The target was a HIT domain-containing protein from Mycolicibacterium madagascariense.

Target sequence: MVVKTDLVAAFFPKEPATLGHTLVVPLKHIPDIWSVDDEYAAALMAVTREVAGAVRSAFEPEGLNIIQSNGEAATQTVDHLHVHVVPRWSGDDIGPIWPSGSSIDDASLDSALARLRATMAGAR

Starting nanobody (VHH), numbered sequentially rather than by an antibody scheme: DVQLQASGGGSVQAGGSLRLSCVASQNLDDFDILGWYRQVPGSQRERVALIIGTFIRHAGSVEGRFTISRDNAKNSIYLQMNNLKPEDSAVYYCRARNDNIYWGQGTQVTVSS

Predicted complex (target, then binder):
Amino acid sequence: MVVKTDLVAAFFPKEPATLGHTLVVPLKHIPDIWSVDDEYAAALMAVTREVAGAVRSAFEPEGLNIIQSNGEAATQTVDHLHVHVVPRWSGDDIGPIWPSGSSIDDASLDSALARLRATMAGAR
Amino acid sequence: DVQLQASGGGSVQAGGSLRLSCVASQNLDDFDILGWYRQVPGSQRERVALIIGTFIRHAGSVEGRFTISRDNAKNSIYLQMNNLKPEDSAVYYCRARNDNIYWGQGTQVTVSS
């Protein structure tokens, strides 16, 4: 156990991807980002930030990812929200996480922005 | 008071090899992180290699060519540099860290084409 609060726990996975890989999870069952309430979202992010700072100081990685996956296409394998704090080094076993390029045209972007703005306004 | 004494630099042609040494004034187990860094004038010092316990990492630009190692009996940290390139020319500094950070004085490596 790295740290435990009333709402959140942080600990090492059984098979870490890199040295210092740490999991931050809610202490009640919350399956994904769409199920989390404001209280737990805030608590998760606060502990994640604290763990990230500690990992940076302890292991001096070249970089760090914070990864939270929702759904099988995003490689979620456990039906419980996990925030991964993943220290990174050149040549580590994770490799690149972004595609080498993106070519979404301006019309598609404008349409996507309009649709998202409309959805955000309805939801608020 | 911790002292780190770096040596082994010099001039070499591209494709050559050098072995850097760094002798600490105390046991290497007193430190959490050991490493080698390098600096070209006008640039920030960059990490070349790191040891945390048995965990070892090298910068991508030197992976496969440089190897960091340690010899606790001699209180020494090494950097074996093979297949040297002109872009490897720099002052190389060893570093050791516990609650404090300690640097060696540096040793110049010059690689000519």

All structures and binding effects described here were predicted by computation, and none is an experimental finding.

In trial 1, the R95->Y change in the nanobody's CDR3 sharply decreased its predicted affinity for the target. In the starting design, R95 formed a salt bridge with E60, which lies in a loop of the target. With tyrosine there, the complex could not be modelled reliably. Tyrosine can donate a hydrogen bond but has no positive charge to pair with a carboxylate, so losing the salt bridge was a likely cause. The starting design remained the template, the best design so far and the one on which the next edit was made.

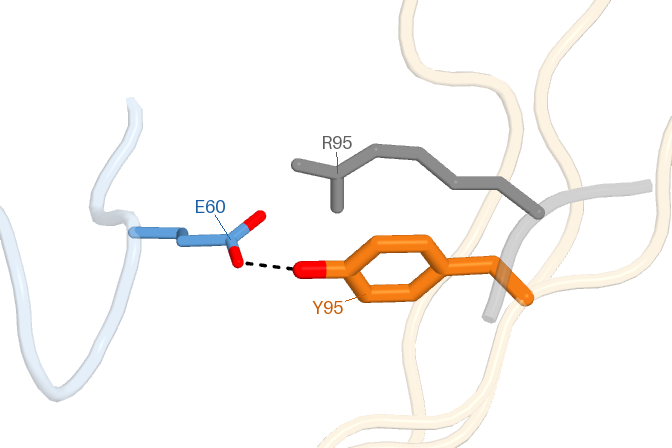
Close-up of R95->Y near target E60, with the old side chain in gray, the new one in orange and target residues in blue. These views use one predicted model apiece and draw its polar contacts as dashes; some don't hold up in repeat predictions, and the text doesn't count them.

Trial 2 made R57->H in CDR2, and judged against the template, this variant's modelled hold on the target was firmer. The arginine had only rested against target W89. Histidine kept that contact, added one with target E62, and hydrogen-bonded to both the side chain and the backbone of target S90. The backbone of binder G60, in the framework, also gained a hydrogen bond to S90. The compact ring, which can donate or accept hydrogen bonds, may have let this part of the nanobody settle closer to the target loop. The edit was carried forward.

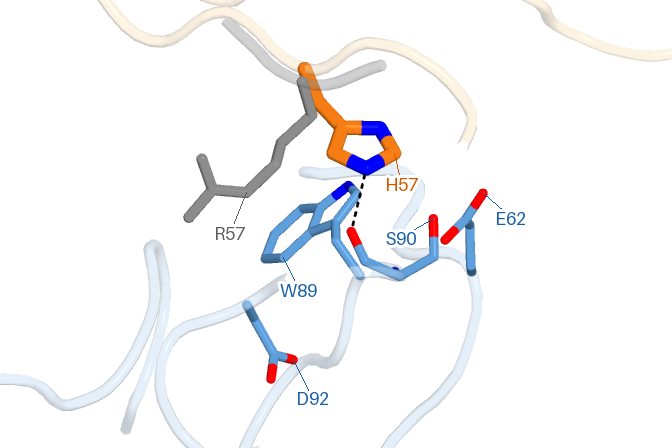
Close-up of R57->H with target E62, W89, S90 and D92.

In trial 3, predicted binding with R97->Q worsened greatly. R97, in CDR3, had lain against target E60, formed a salt bridge with it, and hydrogen-bonded to the backbone of target S57, a helix residue. The glutamine variant had no dependable placement on the target. Glutamine can still donate hydrogen bonds, but it is shorter and neutral, which suggested that polarity alone could not replace arginine's reach and charge. R97 stayed.

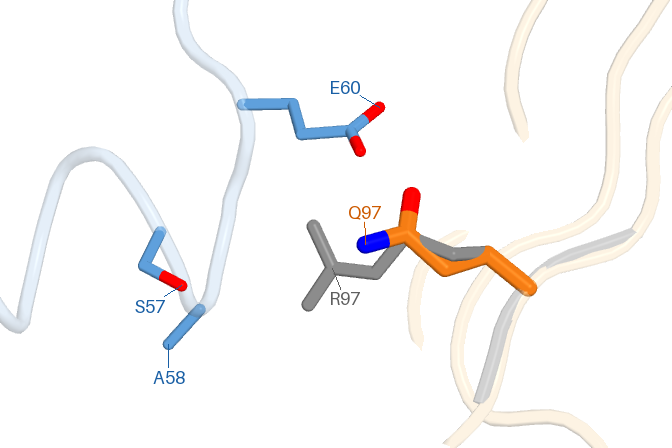
Close-up of R97->Q, overlaid on the template's pose, with target S57, A58 and E60.

R95->M, in trial 4, was expected to weaken binding severely. Methionine resembles the long, flexible stem of arginine but lacks the charged tip that paired with target E60, and the model found no convincing way to dock the variant. The value of R95 therefore seemed to lie in its tip more than in the space it filled. The edit was dropped.

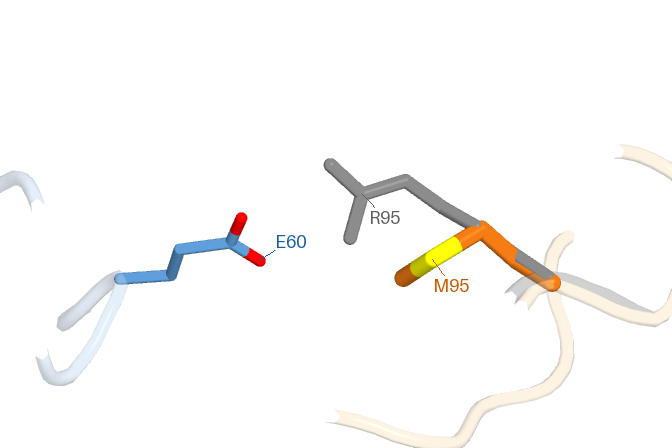
Close-up of R95->M, overlaid on the template's pose, with target E60.

Trial 5 evaluated R95->K, and the result was predicted to be a far looser binder than the template. Lysine kept the positive charge and could in principle have bridged to target E60, yet the binding mode again became uncertain. Charge alone thus could not explain the preference for arginine. Its slightly greater reach, or its flat guanidinium group, which can meet both oxygens of a carboxylate at once, may have been needed too. The template kept R95.

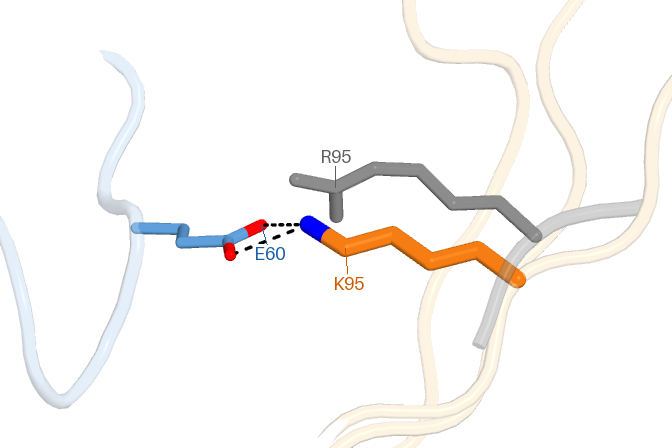
Close-up of R95->K with target E60.

In trial 6, the F55->G change in CDR2 greatly lowered the nanobody's computed affinity. F55 had nestled against target L19 and W89, loop residues that offer a nonpolar surface well suited to an aromatic ring. Without it, no trustworthy complex emerged. Glycine both removed the ring and made the backbone more flexible, and either could have contributed, though the lost hydrophobic contact was the simpler explanation. F55 was retained.

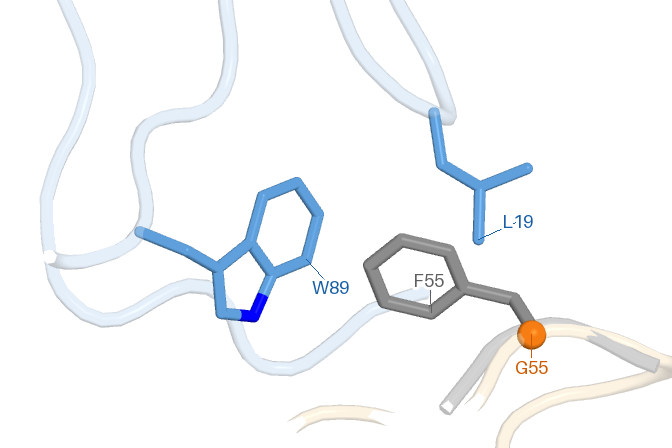
Close-up of F55->G, overlaid on the template's pose, with target L19 and W89.

Trial 7 made I33->G in CDR1, and relative to the template, the variant's predicted grip on the target was looser. I33 had leaned on target E60, whereas glycine made no lasting contact. The losses spread further: binder R47, in the framework, lost its salt bridge with target E60, and hydrogen bonds from binder H57 and G60 to target S90 disappeared. The isoleucine probably acted as a brace, supporting the glutamate and keeping the nanobody seated so that other polar contacts lined up. The edit was not kept.

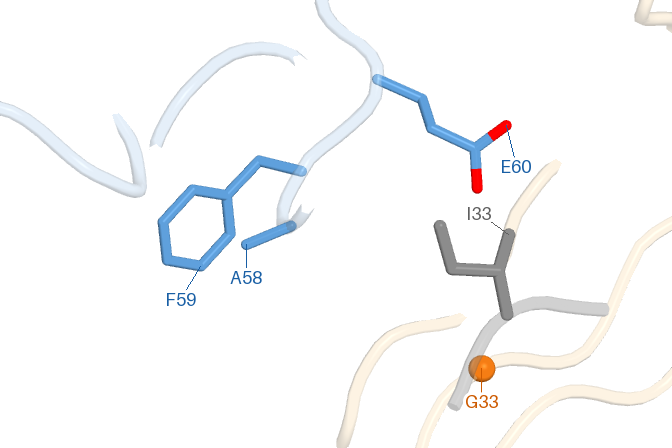
Close-up of I33->G with target A58, F59 and E60.

In trial 8, modelled binding with R97->S deteriorated badly. Serine is neutral and probably much too short to span the gap that arginine crossed to reach target E60 and the backbone of target S57. As with glutamine, the variant could not be positioned with any certainty, so a small polar residue served no better than a longer one. The template was unchanged.

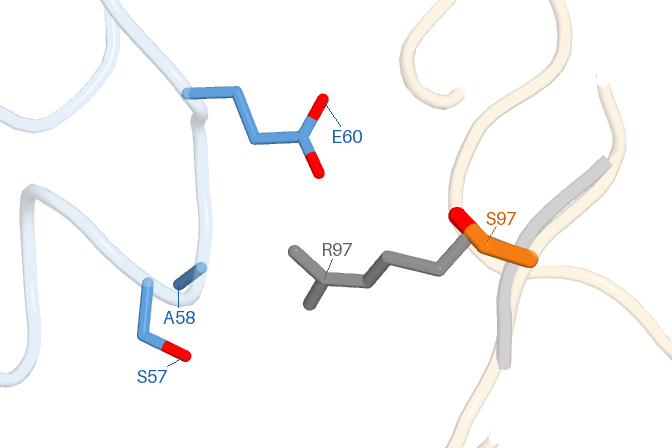
Close-up of R97->S, overlaid on the template's pose, with target S57, A58 and E60.

Trial 9 returned to R95->Y, now on the template carrying H57, and the edit was expected to weaken binding drastically. The charged partner of target E60 was removed once more, and the predicted complex was again unreliable. The hydrogen bonds gained at target S90 since trial 1 apparently could not make up for it. R95 remained in place.

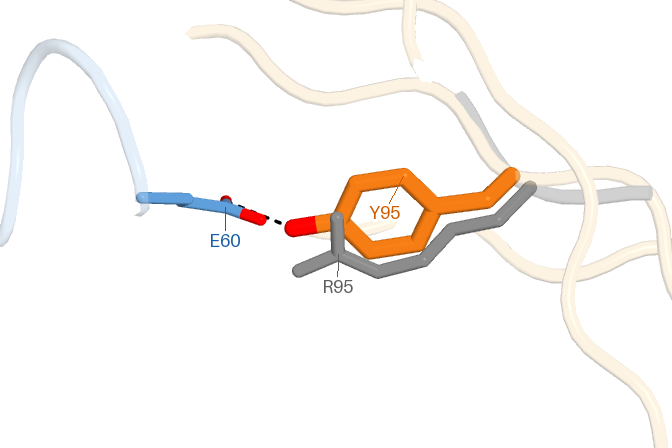
Close-up of R95->Y beside target E60.

The edit evaluated in trial 10 was G53->D in CDR2, which gave a tighter predicted binder than the template. Neither the glycine nor the aspartate touched the target consistently, so the contacts did not explain the gain. Aspartate might have steadied the loop that carries binder I52 and F55, since it allows the backbone less freedom than glycine, but that was conjecture. D53 joined H57 in the template.

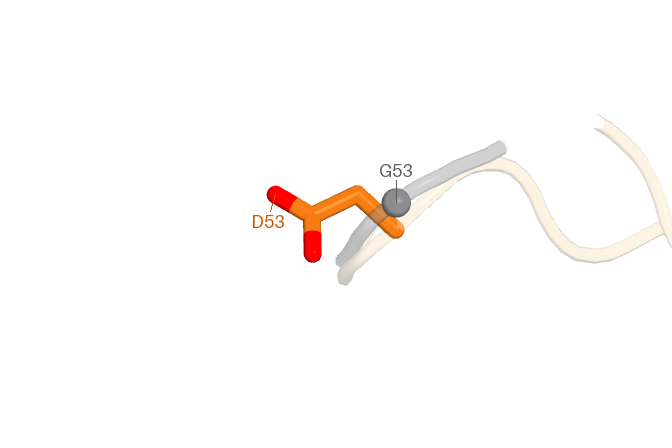
Close-up of G53->D, with no target residue near enough to be drawn.

In trial 11, the R97->Y change cut the nanobody's predicted affinity steeply. Tyrosine offered bulk and a hydroxyl in place of the arginine that had engaged target E60 and the S57 backbone, but no well-defined complex was obtained. Glutamine, serine and tyrosine differ widely in size and shape, and all are uncharged. That pointed to the salt bridge as a likely requirement, although the arginine's particular geometry could also have mattered. The edit was discarded.

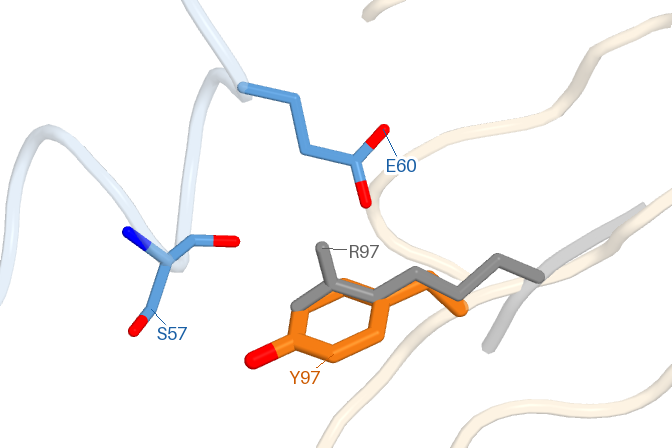
Close-up of R97->Y with target S57 and E60.

Trial 12 made H57->Y in CDR2, and compared with the template, the variant's computed hold on the target was much looser. Histidine had fitted against target E62 and W89 while hydrogen-bonding to target S90. With tyrosine, the model could not settle on a binding mode. Arginine had been accommodated here in the starting design, so length alone was an unlikely cause. More plausibly, the larger rigid ring could neither bend out of the way like arginine nor place a polar atom where histidine did. H57 was kept.

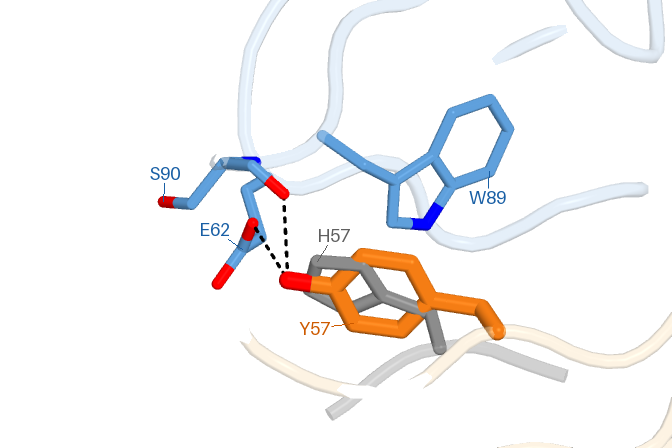
Close-up of H57->Y with target E62, W89 and S90.

In trial 13, on the template carrying both D53 and H57, predicted binding with R95->Y worsened by a wide margin. Replacing the arginine that bridged to target E60 again left the nanobody's placement in doubt. The same result on successive templates suggested that the improvements in CDR2 had not eased the dependence on this CDR3 residue. The template stayed as it was.

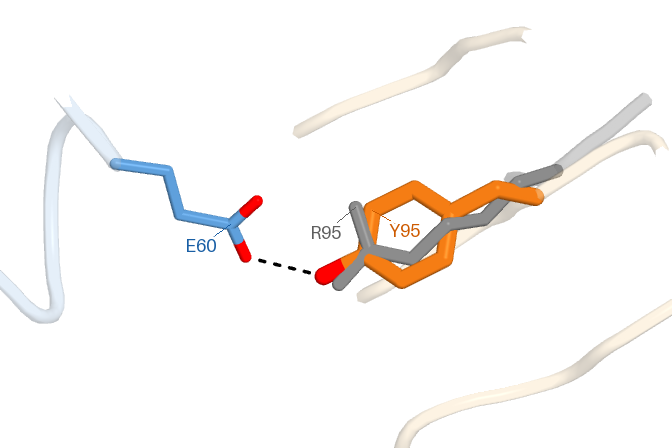
Close-up of R95->Y and target E60.

R95->N, in trial 14, was expected to leave binding far weaker. Asparagine's short, neutral amide could not reproduce the salt bridge with target E60, and no credible docking was found. Aromatic, nonpolar, neutral polar and even positively charged replacements had now all fared alike, which implied that the position needed arginine's combination of charge, length and shape. The edit was set aside.

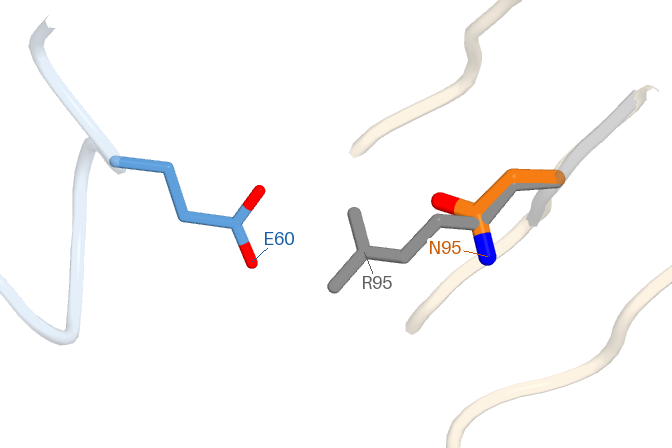
Close-up of R95->N, overlaid on the template's pose, with target E60.

Trial 15 evaluated L50->M in CDR2, and the resulting nanobody was modelled as a tighter binder than the template. Leucine had only grazed target F59 and E60. Methionine instead lay against target W89, which binder F55 and H57 already contacted. Its longer, unbranched side chain probably reached a surface that leucine could not, and its polarizable sulfur is generally a good partner for an aromatic ring. M50 was carried into the template.

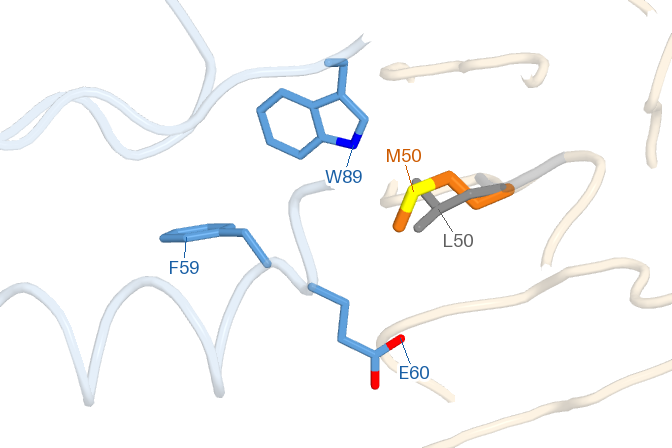
Close-up of L50->M with target F59, E60 and W89.

In trial 16, the I52->Y change in CDR2 decreased the nanobody's predicted affinity. Tyrosine touched the same target residues as isoleucine, L19 and F59, and binder I33 even gained a contact with F59. The contacts therefore did not account for the decline. The larger ring may have fitted this nonpolar patch less comfortably, or brought its hydroxyl into unfavorable surroundings. I52 was retained.

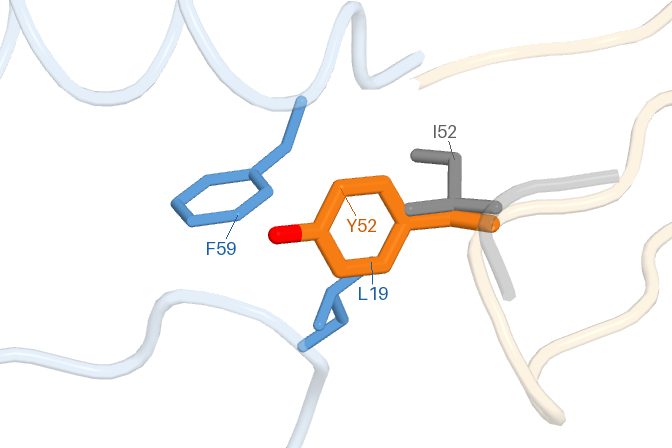
Close-up of I52->Y with target L19 and F59.

The best design overall was the one from trial 15, which combined L50->M, G53->D and R57->H, all in CDR2. It was predicted to bind far better than the starting nanobody, and its interface was modelled with confidence.

Final sequence: DVQLQASGGGSVQAGGSLRLSCVASQNLDDFDILGWYRQVPGSQRERVAMIIDTFIHHAGSVEGRFTISRDNAKNSIYLQMNNLKPEDSAVYYCRARNDNIYWGQGTQVTVSS

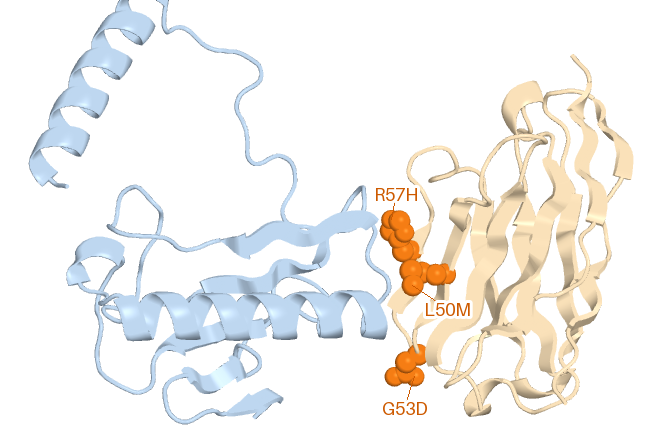
The whole final complex, with the target in pale blue, the binder in pale orange and the side chains changed by L50->M, G53->D and R57->H as orange spheres.

The predictions favored a binder that surrounded target E60 with arginines. Binder R47, R95 and R97 all formed salt bridges with it, while R47 also hydrogen-bonded to its backbone and R97 to the backbone of target S57. Every replacement tried at binder positions 95 and 97 was heavily penalized, including lysine at 95. R47 was never edited, so its importance rested on its contacts alone. Beside the glutamate, binder position 33 did better with the nonpolar bulk of isoleucine than with glycine.

On the neighboring nonpolar surface, the predictions favored isoleucine at binder position 52 against target L19 and F59, phenylalanine at 55 against L19 and W89, and methionine at 50 against W89. Binder position 57 did best with histidine, a small polar ring able to lie against target E62 and W89 and hydrogen-bond to S90, which the backbone of binder G60 also engaged. Aspartate was preferred to glycine at binder position 53, for reasons the contacts left open. The changes to avoid, on these predictions, were giving up the binder's R95 or R97, stripping I33 or F55 down to glycine, and putting tyrosine at position 52 or 57.